The chemical problem at this site was to cover a broad nonpolar surface, rich in aromatic rings, while also accommodating the charged side chains and backbone groups scattered through it. The target was an AraC effector-binding domain-containing protein from Paenibacillus, possibly one domain of a longer chain. All structures and binding effects here were model predictions, and experiments might show something different.

Target sequence: MTVLTDFVQTRICEMDDIALVGFTGEGLEQENALFDQLNARSNEVANKKNDYEYMVIEGNPPTLVVAVEVAENGAVPEGMVSYTIPQGSYVVFSFESRFIGDFWAHVCTPENQAAYKIDLSKPRFEIFTKELQAQKRIEWYIPVR

Starting binder, a 63-residue minibinder: METPEERRRRLAEEILTLAESVARRRRERGDERAAHAGLMRLFGLSQAASPEVREEAYRILFG

Folding the sequences together gives this model.
Amino acid sequence: MTVLTDFVQTRICEMDDIALVGFTGEGLEQENALFDQLNARSNEVANKKNDYEYMVIEGNPPTLVVAVEVAENGAVPEGMVSYTIPQGSYVVFSFESRFIGDFWAHVCTPENQAAYKIDLSKPRFEIFTKELQAQKRIEWYIPVR
Amino acid sequence: METPEERRRRLAEEILTLAESVARRRRERGDERAAHAGLMRLFGLSQAASPEVREEAYRILFG
């Protein structure tokens, strides 16, 4: 029996496809460079749906996508790519960034991951918003079966 | 092909190598956003990790 602590809130989200335009790179060490590129060029994306930033991990070995959401697929600026986060069910783990160590220790356990039926054959992602940044809060979207 | 022991050793090496890389980048950057991709990957890998590997990764990351 696993006891979740008060620092983590969880919810199940049923999500439609999320259409993204941005940058991709092989290897997790690319994260900073990809965000630098997005921050420099996101204004070139004409049909942005919101002011959020998305970071997606997919595949094995992992590939990163760092992007903005668009209302529909359209023109993609030179050097950018389009990517679609697939529709489906996601568990969202929500916690303040200062608890990331406690999250690792108490939530990232085999028992909890099995209980949520986590499906790592699908991409995982984080959404960055001004509200979450102000709250110093992390929300991780993990696909479930 | 790969035996169960070989797979376990490969996973442990991947986890600990990634934990070292993440810990270094978090120290160097100082930004709360730093190395989130690596942390998210480690979350996924922890499902198959032994308790000993998980404890060592914790010490690397947060000790």

The binder began with its second helix along the target's aromatic surface and its third helix over the target's W104. Each variant carried edits to the binder and was compared with the baseline, the best design up to that point.

After F43D and G44F, the binder was predicted to hold the target far more loosely than the baseline did. It had no reliable modelled placement. Binder F43 had sat among the target's F93, F103, C108, I118 and I142, where an aspartate would probably bury a charge. Phenylalanine at 44 also added bulk where glycine had only grazed the target's Q113, L120 and R124.

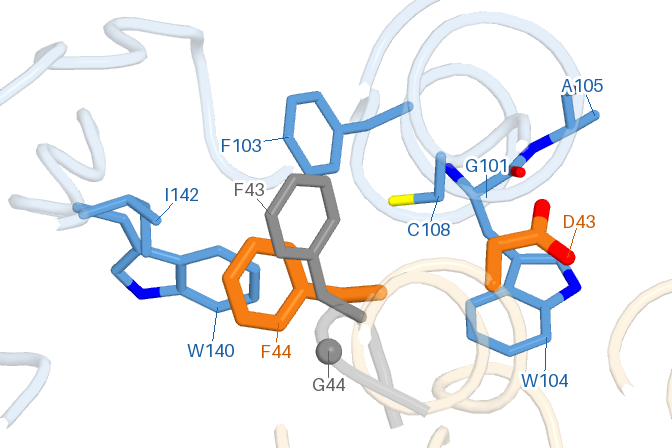
F43D and G44F, laid onto the earlier design's pose near target F103, W104, C108 and W140, with old side chains gray, new ones orange and target residues blue. Each close-up shows one of several predicted models, with close polar atoms joined by dashes; the description keeps to bonds found in a majority of the models.

For the variant with A37I, R54Y and A57W, the computed result was a large loss of binding. The model could not settle on a complex. Binder A37 had nestled against target L28, E31, M55 and L64, and A57 against target W104, so larger side chains may have crowded both spots. Tyrosine at 54 also replaced an arginine that had hydrogen-bonded to the target backbone at W104 and C108.

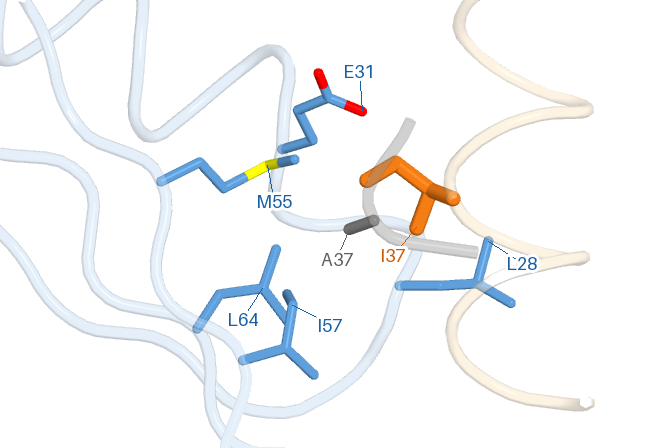
A37I with target L28, E31, M55, I57 and L64.

Computed against the baseline, M40F, G44W and A57M were strongly negative for binding. No trustworthy arrangement emerged. Binder M40 had lain among target I57, R124, F125 and W140, a space that a flexible chain plausibly fitted better than a rigid ring. The enlargements at 44 and 57 could equally have held the surfaces apart.

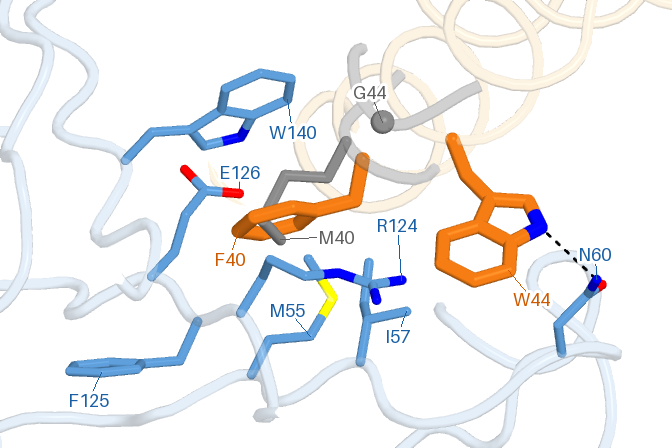
M40F and G44W with target I57, R124, F125 and W140.

Predicted affinity with R29Q, R33V and F43L declined steeply from the baseline. The binder's position became uncertain. Its R29 had hydrogen-bonded to target N32, and its R33 had lain against target F35 and F128 while forming a salt bridge to E53, which valine could not do. Leucine kept position 43 nonpolar but may have underfilled the pocket.

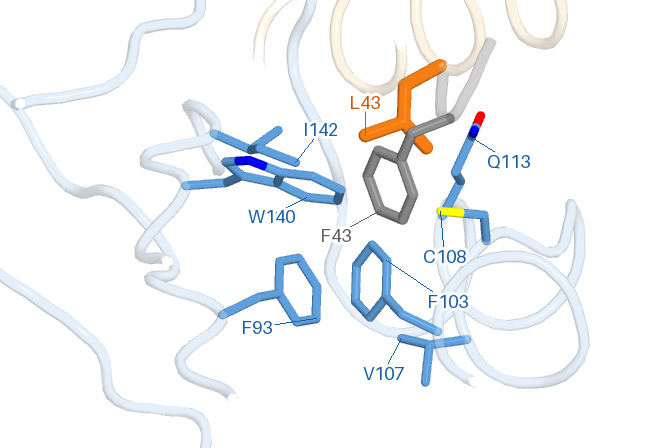
F43L with target F93, F103, C108 and I142.

With R41Y and Y58H, the binder was predicted to grip the target more tightly than the baseline did. Binder R41 had sat close to the like charge of target R124. Tyrosine removed that pairing, kept the contacts with target L28 and P62 and the hydrogen bond to N60, and also reached I57. On the third helix, H58 stayed against target W104 and A105 and gained a hydrogen bond to the backbone of G101. Relief of repulsion and the new bond were both plausible contributors. Both edits were carried into the baseline.

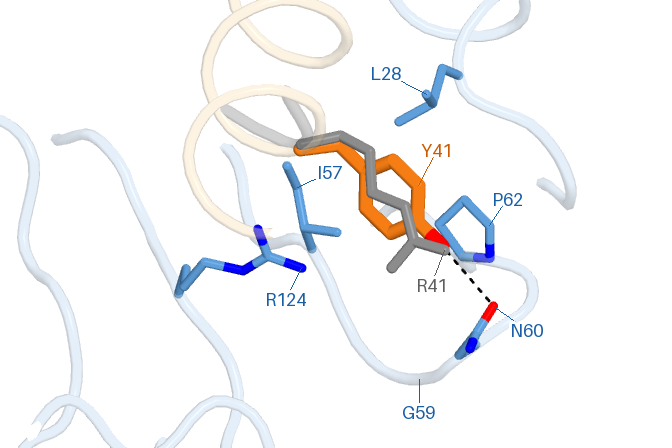
R41Y with target L28, I57, N60, P62 and R124.

For the variant with E28R, H36R and A48N, the computed result was a gain in binding over the baseline. Binder H36 had hydrogen-bonded to target E126 and touched I138. Arginine formed a salt bridge with E126 and extended the contact to M55 and F128, a good match for a long chain with a charged tip. Binder N48 added a hydrogen bond to target Q113, where alanine had made no lasting contact. Position 28 stayed clear of the target before and after. The credit could not be divided, and all three edits joined the baseline.

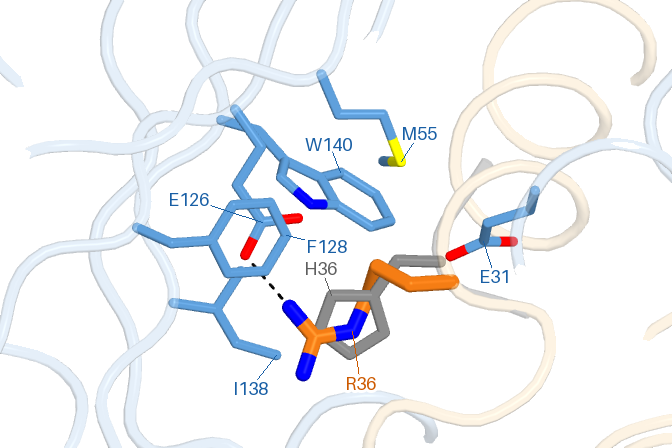
H36R with target M55, E126, F128 and I138.

In the calculation, E14H, L18Y and E32L came out strongly negative for binding. Binder Y18 kept leucine's contact with target L28 and added P62, while position 14 still only brushed target N60. Leucine at 32 lost the glutamate's hydrogen bond and contact with target S97, and binder N48 lost its bond to target Q113. Those polar losses may have outweighed the extra ring contact.

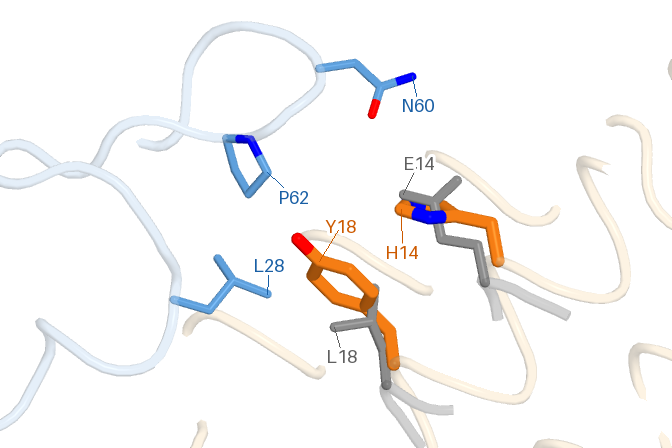
L18Y and E14H with target L28, N60 and P62.

Modelled affinity with L18Q, F43E and F62V fell far below the baseline. No dependable complex was predicted. In the baseline, binder F43 now rested among target F103, W104, V107, C108 and W140, a poor setting for a carboxylate. The other edits put a polar group beside target L28 and shrank the side chain covering target I100, G101 and W104, so each plausibly cost nonpolar contact.

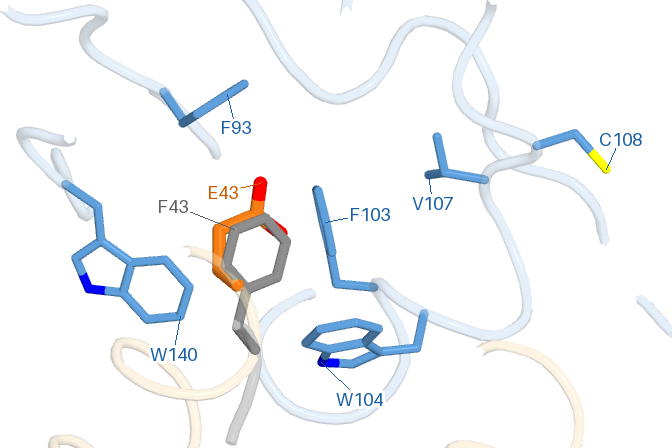
F43E with target F103, W104, V107, C108 and W140.

After R29Y and A37Y, the binder was expected to hold on much more weakly than the baseline. Position 29 remained only marginally near target N32. Binder Y37 kept alanine's neighbours, reached target F35, V56, I57 and V66, and hydrogen-bonded to the target backbone at V56 and V65. Meanwhile binder F43 left target W104 and V107 for Q113 and I118. The larger ring may have shifted the helix, and its added contacts did not translate into better predicted binding.

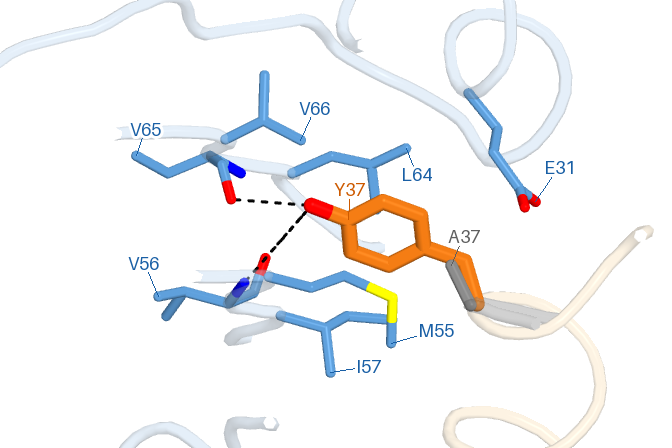
A37Y with target M55, V56, I57, L64, V65 and V66.

The variant with R29I and F43Q showed a large computed loss of binding. The model found no convincing way to seat it. Binder R29 had been peripheral, so suspicion fell mainly on position 43. Glutamine carried no charge, but it would still have brought a polar amide into an aromatic pocket.

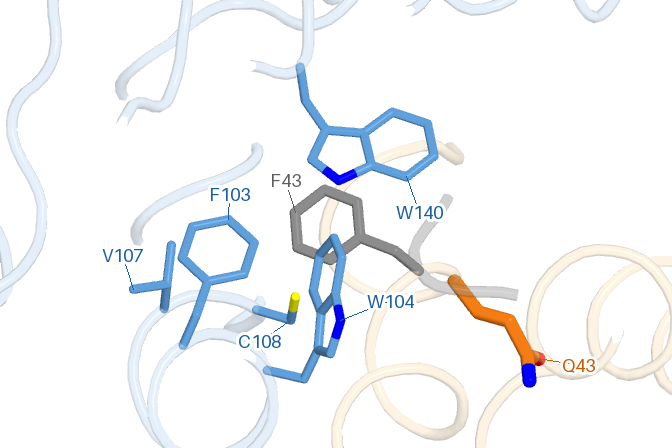
F43Q with target F103, W104, V107, C108 and W140.

Set against the baseline, L18E, Y41R and L42V were computed to be strongly unfavorable for binding. The geometry of the complex was left in doubt. Arginine at 41 gave up the ring that lay against target L28, I57 and P62, and presumably restored the repulsion with R124. Glutamate at 18 placed a charge by target L28, and valine at 42 shortened the reach toward target W104. Since the starting design had docked with R41, that reversal alone seemed an incomplete explanation.

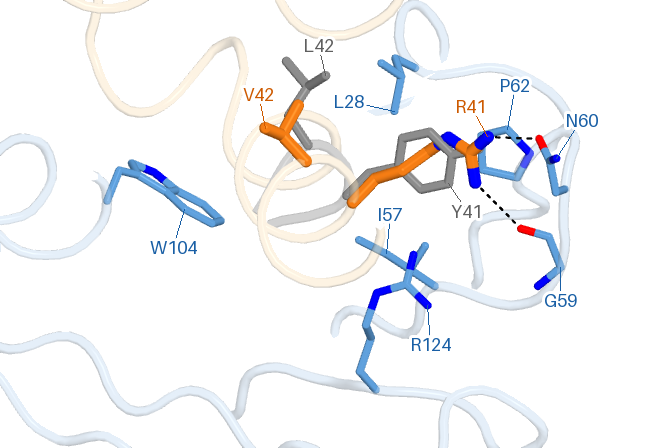
Y41R and L42V with target L28, I57, P62, W104 and R124.

Predicted affinity with A37K and F43L dropped sharply from the baseline. No credible placement was found. Lysine brought length and charge to alanine's snug position by target E31, M55 and L64, and leucine again removed the ring at 43. Both F43L variants had fared badly, which suggested that greasiness alone was insufficient, though each carried other edits.

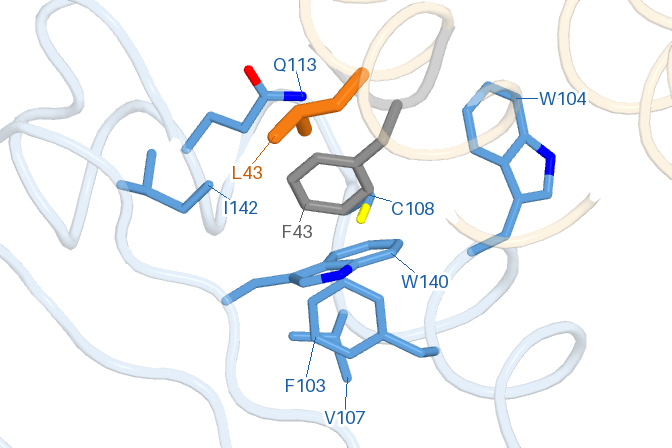
F43L with target F103, W104, V107, C108 and W140.

With R36L, N48Q and H58V, the binder was predicted to hold the target more loosely than the baseline did. Binder L36 kept the backbone hydrogen bond to target E31 and the contact with F128, but lost M55, I138 and the salt bridge to E126. Binder Q48 no longer bonded to target Q113. Binder V58 still touched target W104 and A105 but could not bond to G101. Each edit had removed a polar link, which probably accounted for the decline.

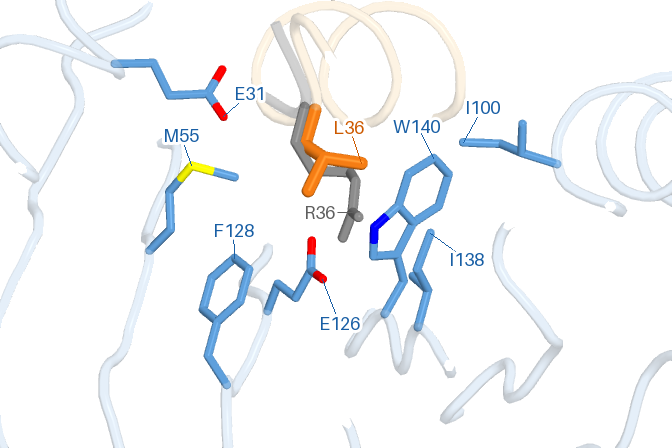
R36L with target E31, M55, E126, F128 and I138.

For M40W, N48Q and R54V, the modelled result was a large loss of binding. Binder W40 lay against target I100, F103, I138 and W140 and hydrogen-bonded to E126, abandoning methionine's contacts with I57, R124 and F125. Binder Y41 also lost target I57, and F43 lost W140, as though the indole had disturbed its neighbours. Binder Q48 made no lasting contact, and V54 gave up arginine's bond to the target's C108 backbone and its contact with P110.

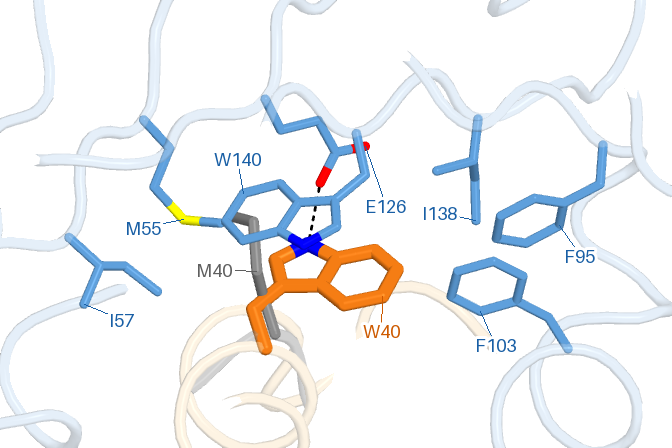
M40W with target I57, F103, E126, I138 and W140.

Computed binding for A35S, L42T and R54K was far poorer than the baseline's. Position 35 still only skimmed target E31, while binder T42 stayed against target W104 and added a hydrogen bond to it. Binder K54 kept the bond to the target's C108 backbone but moved from P110 toward W104. Elsewhere, binder F43 lost target W104 and W140. These modest changes did not clearly explain so large a drop.

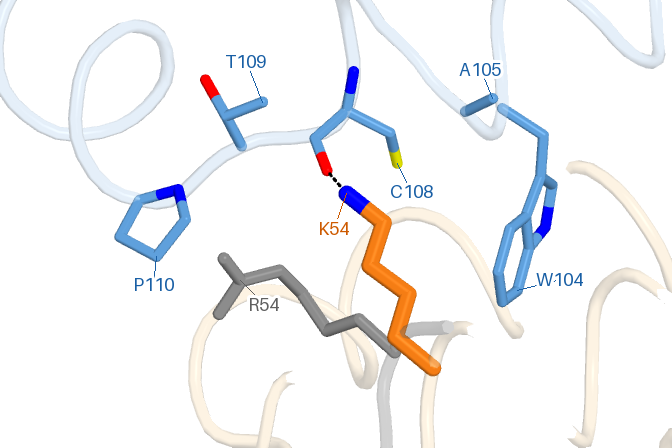
R54K with target W104, C108, T109 and P110.

Expected affinity with L45V and F62M declined greatly from the baseline. Position 45 was at the fringe of the interface with either side chain. Binder F62 had covered target I100, G101 and W104, whereas methionine touched only G101. Binder F43 also moved off target W104, V107 and W140 toward F93 and I118. The ring at 62 may have helped keep both helices seated around that tryptophan.

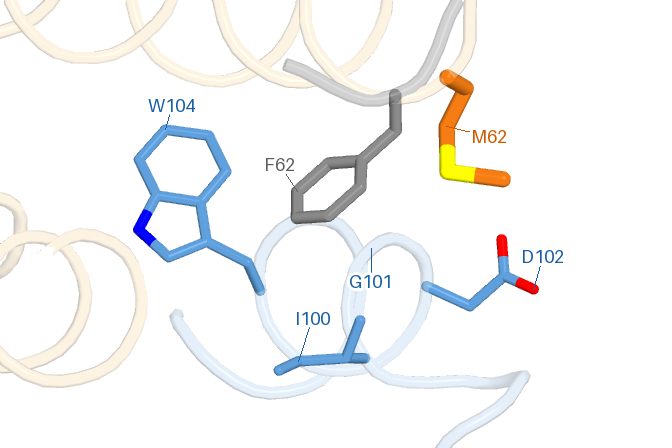
F62M with target I100, G101 and W104.

After R36H and H58R, the binder was predicted to hold on less tightly than the baseline. Histidine at 36 returned to a hydrogen bond with target E126, giving up the salt bridge and the reach to M55 and F128. Binder R58 touched only target A105, losing W104 and the bond to G101. This was consistent with R36 and H58 both being useful, without isolating either. The baseline was retained.

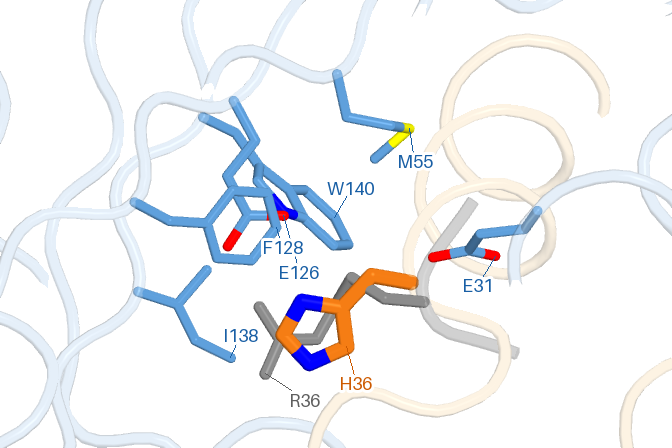
R36H with target M55, E126, F128 and I138.

The best design overall carried E28R, H36R, R41Y, A48N and Y58H. It was predicted to bind far better than the starting design, and its interface was modelled with confidence.

Final binder: METPEERRRRLAEEILTLAESVARRRRRRGDERAARAGLMYLFGLSQNASPEVREEAHRILFG

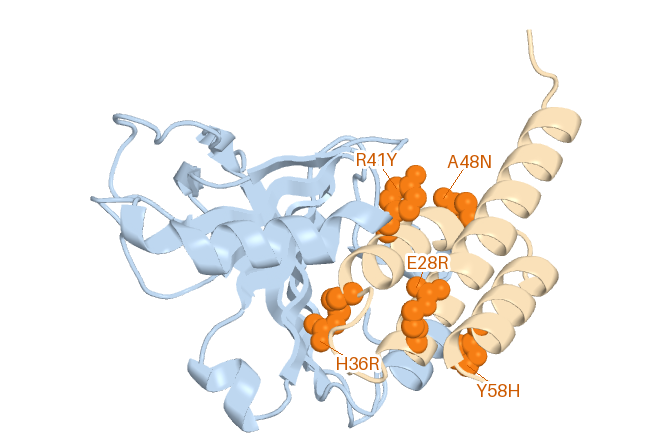
The whole final complex, with the target pale blue, the binder pale orange and side chains that differ from the start as orange spheres.

Because edits always came in groups, the preferences at single positions remained inferences. The predictions favored a nonpolar core on the binder's second helix: F43 in the aromatic pocket around target F103, W104 and W140, a flexible M40 beside I57 and F125, L39 and L42 flanking them, and a small A37 against M55 and L64. They favored a neutral ring at binder 41 near target R124, and F62 over target I100 and W104.

Around that core, the predictions favored polar side chains with specific partners. Binder R33 and R36 paired with target E53 and E126, binder E32 and N48 bonded to target S97 and Q113, and binder R54 and H58 bonded to the target backbone at C108 and G101. They disfavored variants that replaced F43, added bulk at binder 37, 40, 44 or 57, reduced the nonpolar cover of target W104, or traded those polar links for nonpolar side chains.